Side-chain edits in a nanobody designed against a bacterial plasmid maintenance system killer protein

The site on this bacterial plasmid maintenance system killer protein poses a mixed chemical problem. Helices and loops place hydrophobic side chains among charged residues and exposed backbone groups, so a binder must cover nonpolar surface without leaving polar groups buried and unpaired.

Target sequence: MIQSFADKRTQELYSKGESKKLPSDVASRAARKLEYVNLATQLEDLKVPPGNRLHPLSGKRQGQHAISINDQWRICFRFEDGDAYDVEICDYH

Starting nanobody (VHH) sequence: QLQLVESGGGLVQAGGSMRLSCAASRNVEIIFSGWHRQAPGKQRELVAKISDTSTSYADSVKGRFTISRDNTKNTVYLQMNSLKVEDTAVYYCAALVKDELGPYWGQGTQVTVSS

A model of the two together, with the target as the first chain:
């Protein structure tokens, strides 16, 4: 289950289902993808659907994983024992 | 066009029990499902989740709530025992369906626990 968020924008989107701090299509898709992270029982569950493009992160985010929202945005998180931590909506930059 | 329909909510005394049901409107392969709740002035929280291989619970409900499902009826259940006033909330089921963009959500069912 999601246990923590890394920023206030992601927490507000999760609790309200919408955000004015994101493009409306990004906010809608992110809200749906956050529930994949929430319901997953193990990291491999997030490989489905394939559009998630589940992958590990490196550098400053080593130990984290991401799933795609679109070509420009992703959800970053740490996943341990069925729980997700430091969940954050990020751009690819 | 999939609808999830919750039922079984209502008023119950503290210490009592209640069983919620969540039925899918058509025959689908549900990969994951779960129950969320939202109390007045609080954030929505996932309290229980189920897959083919495992169940998991929030700490606040462990030992009191049991999630189960019946694939022949496309229905997910939440058995709630030893209910407390703080369990008062609107309860929502959610499901991820194979090869669909989900999740799908029910409209919610009110559970009220009186002292």
């Amino acid at each position: 289950m999601i246990q923590s968020f890394a920023d206030k924008r992601t927490q507000e989107l999760y609790s309200k289902g919408e955000s004015k701090k994101l493009p409306s299509d990004v906010a809608s898709r992110a809200a749906r993808k956050l529930e994949y992270v929430n319901l997953a029982t193990q990291l491999e569950d997030l490989k489905v659907p394939p559009g998630n493009r589940l992958h590990p992160l490196s550098g400053k985010r080593q130990g984290q994983h991401a799933i795609s929202i679109n070509d420009q945005w992703r959800i970053c998180f740490r996943f341990e024992d069925g729980d997700a931590y430091d969940v954050e909506i990020c751009d690819y930059h | 066009q999939l609808q999830l329909v919750e039922s079984g909510g209502g008023l119950v005394q503290a210490g009592g029990s209640m069983r919620l049901s969540c039925a899918a409107s058509r025959n689908v392969e549900i990969i994951f499902s779960g129950w969320h709740r939202q109390a007045p002035g609080k954030q929505r929280e996932l309290v229980a989740k189920i897959s083919d291989t495992s169940t998991s619970y929030a700490d606040s409900v462990k030992g009191r709530f049991t999630i189960s499902r019946d694939n022949t009826k496309n229905t997910v259940y939440l058995q709630m025992n030893s209910l407390k006033v703080e369990d008062t909330a609107v309860y929502y089921c959610a499901a991820l369906v194979k090869d669909e963009l989900g999740p799908y959500w029910g409209q919610g069912t009110q559970v009220t626990v009186s002292s």

Numbering is sequential along each chain and follows no antibody scheme. Target residues are labelled as such, and all others belong to the binder. Every structure here is computed, and every gain, loss or unchanged result is an estimate rather than a measurement.

In the starting design, framework L46 lies against target M1, N38 and L39, while H36 hydrogen-bonds to target E35. All three CDR loops add contacts. Each candidate is made from and compared with the baseline, the best design up to that point.

Candidate 1. F32K replaces a CDR1 ring that rests against target D45, and P103Y replaces a CDR3 proline lying on target R32 and E35. The modelled interface deteriorates sharply. No reliable pose emerges, so contacts cannot show which edit is responsible.

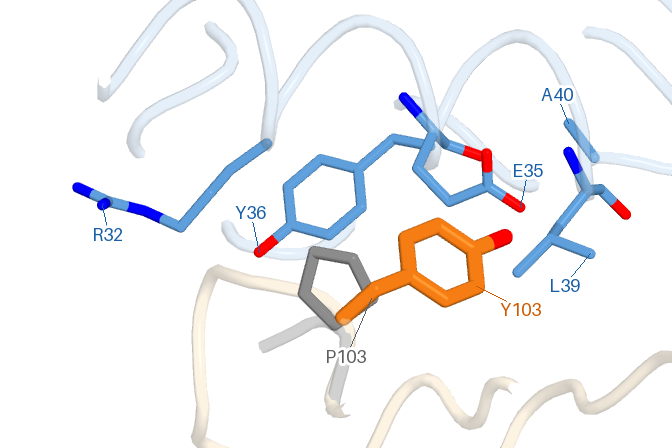
P103Y overlaid on the baseline pose, with the old side chain gray, the new one orange, and target R32, E35, Y36 and L39 blue. In every panel, a dashed line is a polar contact in that particular model; the text counts only contacts that most of the models share.

Candidate 2. G34S and G102S give side chains to two glycines, the first grazing target L39 from CDR1 and the second grazing target R32 and Y36 from CDR3. The pair is expected to hurt greatly. The binder cannot be placed with confidence, perhaps because one or both positions need glycine's small size or backbone freedom.

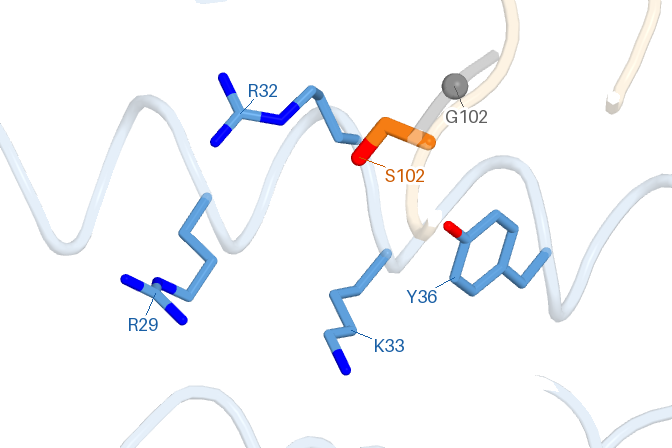
G102S overlaid on the baseline pose, near target R29, R32, K33 and Y36.

Candidate 3. S33M enlarges a CDR1 residue in marginal contact with target L39, while P103A removes the ring that meets target R32 and E35. A large deterioration of the modelled interface follows, with no dependable pose. Alanine may loosen a loop that proline holds in shape, but the methionine could equally be at fault.

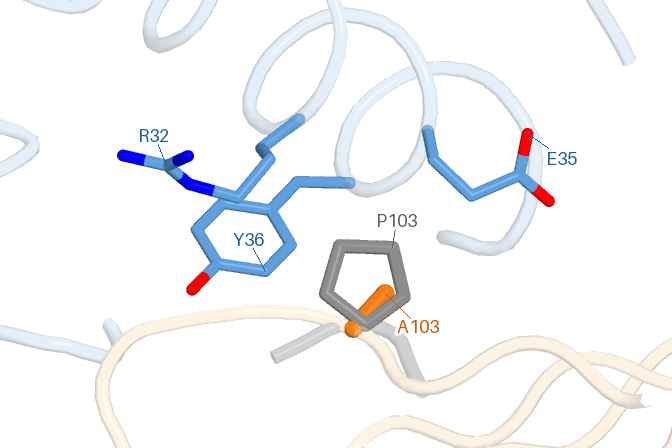
P103A overlaid on the baseline pose, beside target R32, E35 and Y36.

Candidate 4. F32I exchanges the ring against target D45 for a branched aliphatic group, and A58W enlarges a CDR2 alanine that only brushes target M1. The modelled interface improves greatly, and both edits enter the baseline. I32 keeps the contact with target D45 and adds target L39 and A40, while W58 settles against target M1. Better hydrophobic packing is a plausible cause at either position, and the contributions cannot be separated.

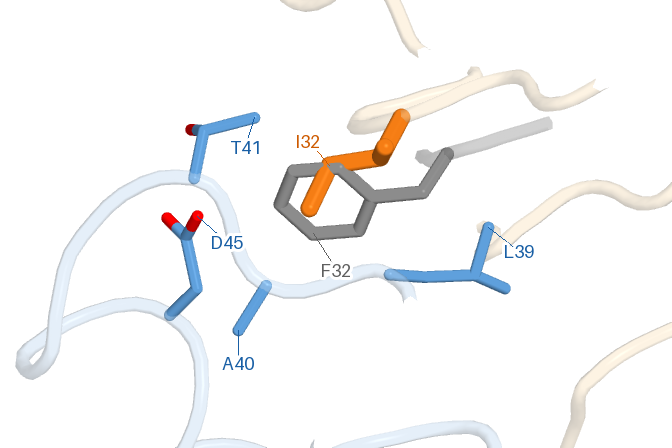
F32I beside target L39, A40, T41 and D45.

Candidate 5. In CDR2, S54T adds a methyl group to a serine grazing target T41, and W58F shrinks the ring covering target M1. These edits are expected to hurt. T54 makes firmer contact with target T41, but F58 scarcely reaches target M1, suggesting that lost coverage of the methionine outweighs the gain.

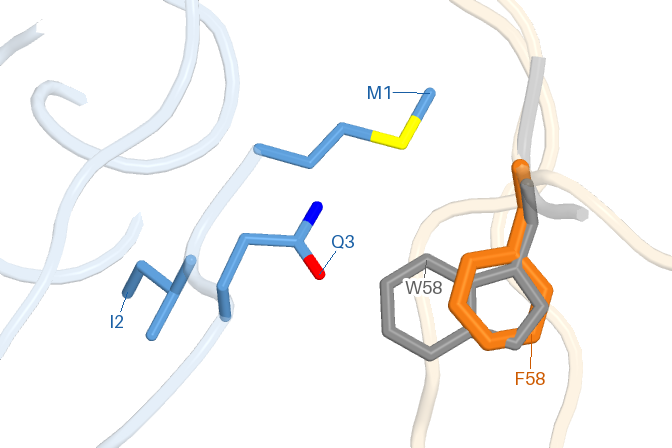
W58F beside target M1, I2 and Q3.

Candidate 6. A94I and G102M add bulk to CDR3, where A94 lightly touches target L39 and the G102 backbone now hydrogen-bonds to target Y36. The modelled interface deteriorates severely. Crowding at either position is conceivable, although there is no trustworthy pose in which to check.

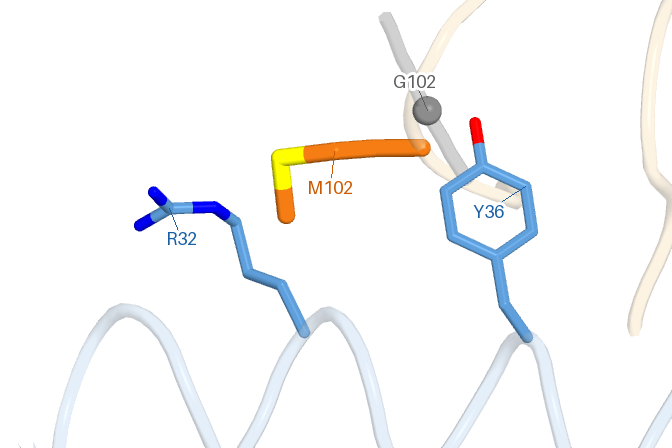
G102M near target R32 and Y36.

Candidate 7. S51N alters a CDR2 serine that lies against target T41 and hydrogen-bonds to it, and S54R lengthens the serine grazing the same residue. The combination is expected to hurt. N51 preserves both interactions, whereas R54 merely brushes target Q42. The arginine finds no acidic partner, but the contacts do not clearly explain the loss.

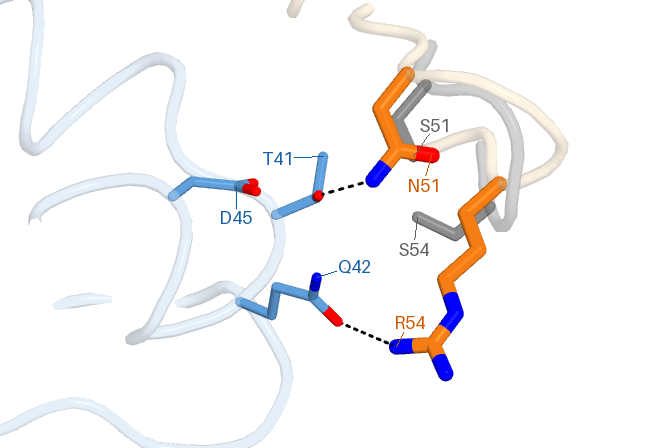
S51N and S54R with target T41, Q42 and D45.

Candidate 8. I32V trims the side chain touching target L39, A40 and D45, and G102N replaces the glycine bonded through its backbone to target Y36. The modelled interface deteriorates markedly, and the pose becomes uncertain. Earlier losses involving G102 cast suspicion on the asparagine without isolating it.

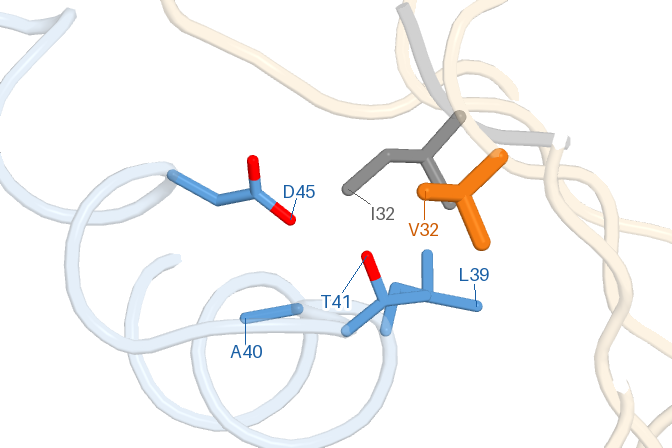
I32V near target L39, A40, T41 and D45.

Candidate 9. S54K puts a positive charge where serine skims target T41, and L96I shifts the branching of a CDR3 side chain lying on target Y36 and L39. The edits are expected to help, and both are carried forward. K54 forms a salt bridge with target D81 and a hydrogen bond to its backbone, while I96 retains leucine's partners. Elsewhere, P103 gains target L39 and I32 loses target A40. The charge pair, which R54 does not form in candidate 7, is a likely contributor, though CDR3 repacking may matter too.

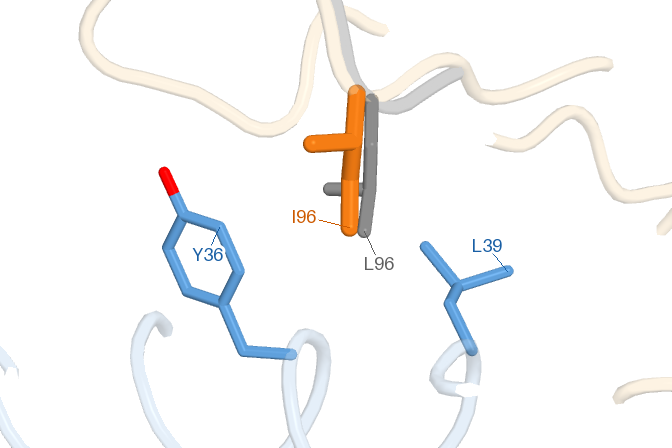
L96I against target Y36 and L39.

Candidate 10. I32T introduces a hydroxyl where isoleucine meets target L39 and D45, and G102V adds a branched side chain at the backbone bond to target Y36. The result is a steep deterioration of the modelled interface. T32 keeps the same partners and V102 contacts target R32, but the bond to target Y36 passes to the L101 backbone, and P103 trades target L39 for target E35. This suggests a displaced CDR3, with a possible added cost from polarity beside the target leucine.

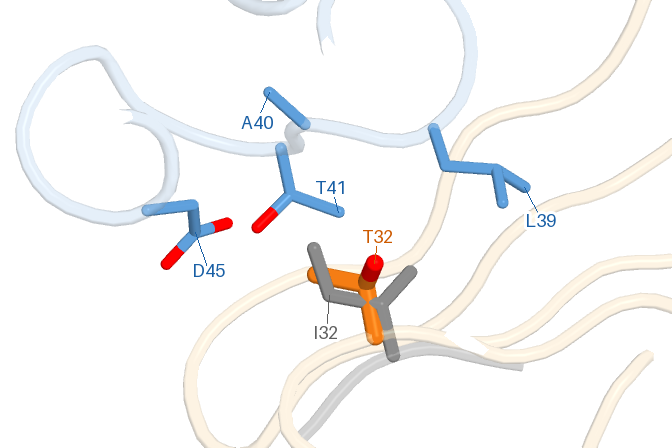
I32T beside target L39, A40, T41 and D45.

Candidate 11. S51R replaces the serine hydrogen-bonded to target T41, and Y57F removes the hydroxyl from a CDR2 tyrosine at the fringe of target M1. The modelled interface deteriorates. F57 stays peripheral, and R51 gains a salt bridge with target D45 but loses the hydrogen bond to target T41. K54 also leaves target D81 for the backbone of target T41. The new charge pair apparently fails to repay the interactions it displaces.

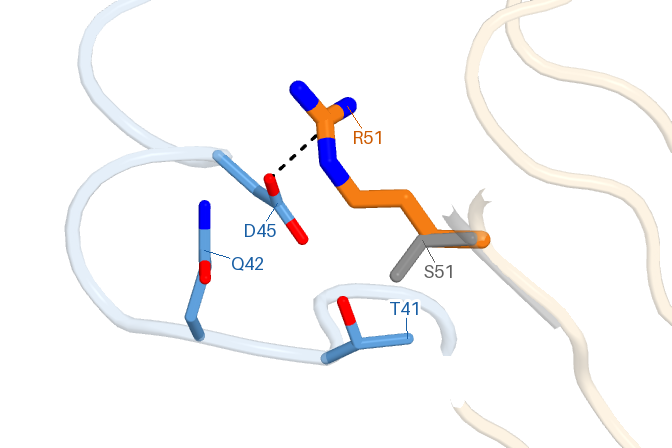
S51R with target T41, Q42 and D45.

Candidate 12. In CDR1, V28Y changes a residue with no persistent target contact, and I32V shortens the side chain against target L39 and D45. The modelled interface improves, and this candidate becomes the baseline. Y28 likewise makes no lasting contact, and V32 keeps both partners. New packing appears between I31 and target D45, H36 and target L39, and K54 and target T41. The smaller valine may let its neighbours approach, or Y28 may reshape the loop indirectly. Valine's acceptance here also points to G102N as the liability in candidate 8, although the baselines differ.

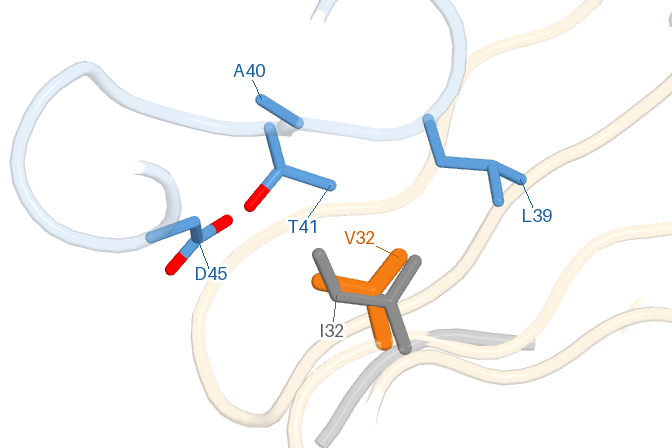
I32V with target L39, A40, T41 and D45.

Candidate 13. Within CDR3, I96M places a flexible chain where isoleucine covers target Y36 and L39, and L101F changes a leucine that grazes target R32. The modelled interface holds about level, and the baseline is retained. M96 keeps both partners and extends to target D45, while F101 remains marginal. V32 gains target T41 as H36 loses target L39, so the changes may simply cancel.

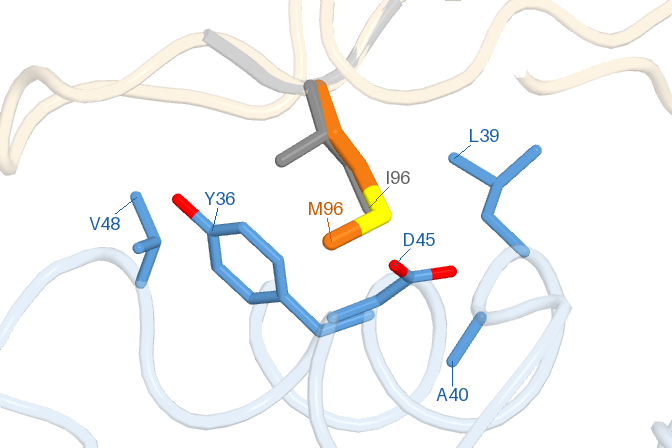
I96M among target Y36, L39, A40, D45 and V48.

Candidate 14. S56E adds an acid to CDR2 where serine brushes target M1, and G102K replaces the glycine whose backbone now bonds to target R32 and Y36. Together they are expected to hurt considerably. E56 contacts target M1 but sits near the like charge of target D83. K102 keeps only the bond to target Y36, while K98 loses target V48 and E100 loses target P49 and G51. Charge repulsion and a disturbed CDR3 are both plausible causes.

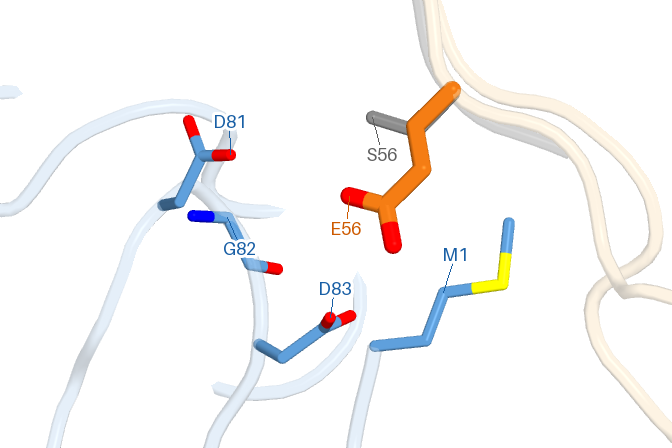
S56E near target M1, D81, G82 and D83.

Candidate 15. D99F replaces a CDR3 acid lightly touching target Y36 and P49, and P103Y replaces the proline seated on target E35, Y36 and L39. The modelled interface deteriorates substantially. Y103 retains those partners, and F99 only skims target V48. Farther away, CDR1 contacts shift, H36 loses target L39, and K54 loses its bond to the backbone of target D81. The larger rings may disturb how the whole binder sits, even with local contacts preserved.

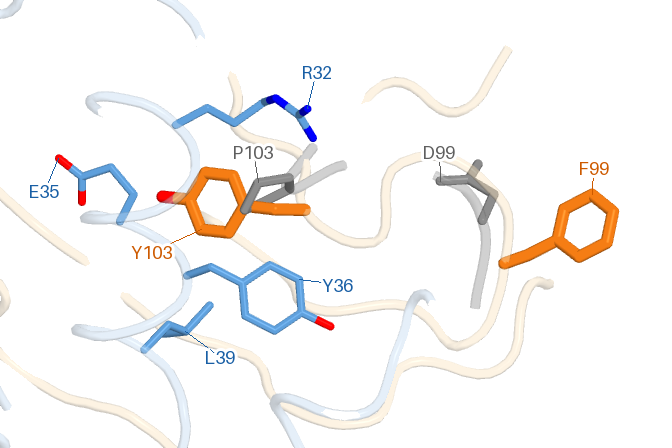
P103Y and D99F, with target R32, E35, Y36 and L39.

Candidate 16. K49W and K54Y turn two CDR2 lysines into aromatic residues. K49 lies against target M1, L39 and T41 and hydrogen-bonds to the backbone of target N38, A40 and G82, while K54 touches target T41 and pairs with target D81. The exchange is expected to hurt severely, and it yields no credible pose. A likely reason is that neither ring can reproduce lysine's compact, charged group of hydrogen-bond donors.

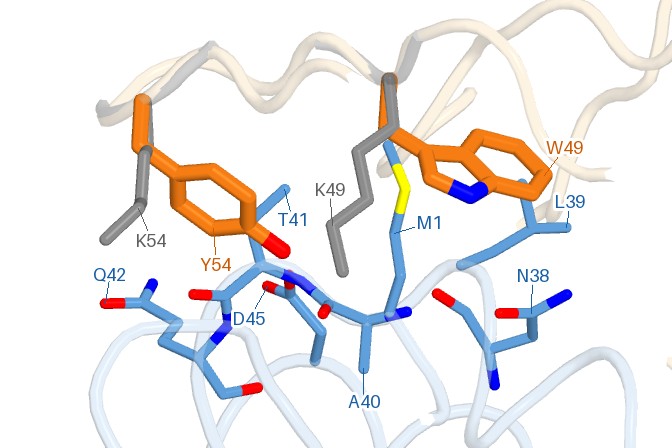
K49W and K54Y overlaid on the baseline pose, near target M1, N38, L39, A40 and T41.

Candidate 17. S51T adds a methyl group to the serine bonded to target T41, and Y57H changes the ring that brushes target M1. The modelled interface deteriorates by a wide margin. Neither new residue holds a steady contact, K49 loses target M1, and K54 loses both its packing on target T41 and its bond to the backbone of target D81. As with asparagine and arginine at position 51, extra bulk may fit poorly, although H57 could share responsibility.

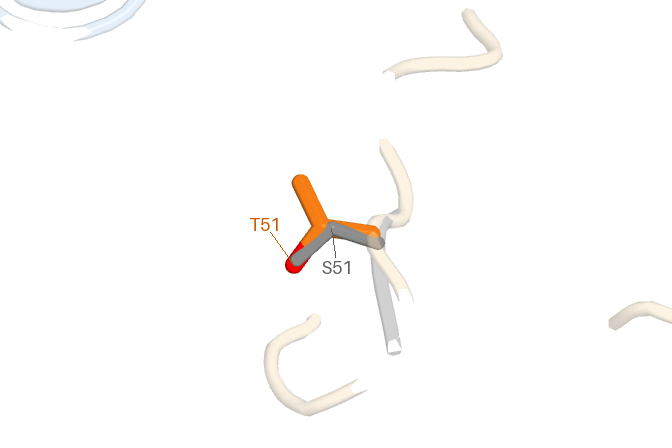
S51T, with the baseline binder overlaid on the candidate's pose and no target residue near enough to draw.

The best design overall is candidate 12, whose modelled interface is confidently placed and greatly improved over the start. It carries V28Y, F32V (by way of isoleucine), S54K, A58W and L96I.

Final sequence: QLQLVESGGGLVQAGGSMRLSCAASRNYEIIVSGWHRQAPGKQRELVAKISDTKTSYWDSVKGRFTISRDNTKNTVYLQMNSLKVEDTAVYYCAAIVKDELGPYWGQGTQVTVSS

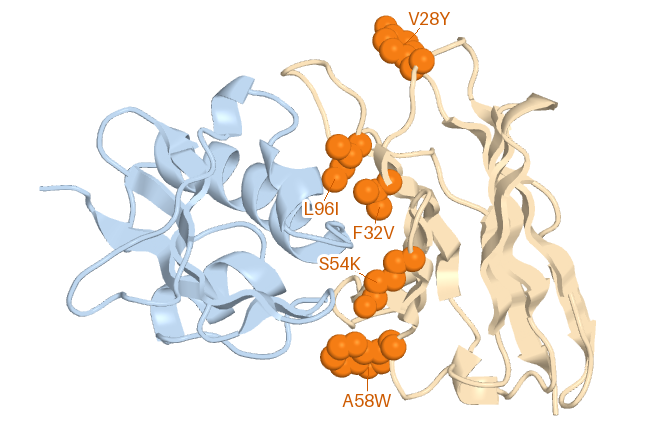
The final complex, with the target pale blue, the binder pale orange, and side chains that differ from the start as orange spheres.

Because every candidate pairs two edits, preferences at single positions remain inferences. The predictions favor compact aliphatic side chains around target L39, with valine or isoleucine at binder position 32 and isoleucine at 96, where methionine also seems tolerated. They favor a broad tryptophan ring at 58 over target M1 and Q3. Framework H36, Q43, L46 and W105 also support the interface but are untested.

For polar contacts, the predictions favor lysine at 49 to bond with the target backbone, lysine at 54 to pair with target D81, and a small serine at 51 against target T41. In CDR3 they favor G102 and P103 along the helix bearing target R32 and Y36, since every candidate that replaces either fares far worse. They argue against added bulk at 51 or 102, aromatic replacement of the two lysines, an acid near target D83, and new contacts gained at the expense of existing hydrogen bonds.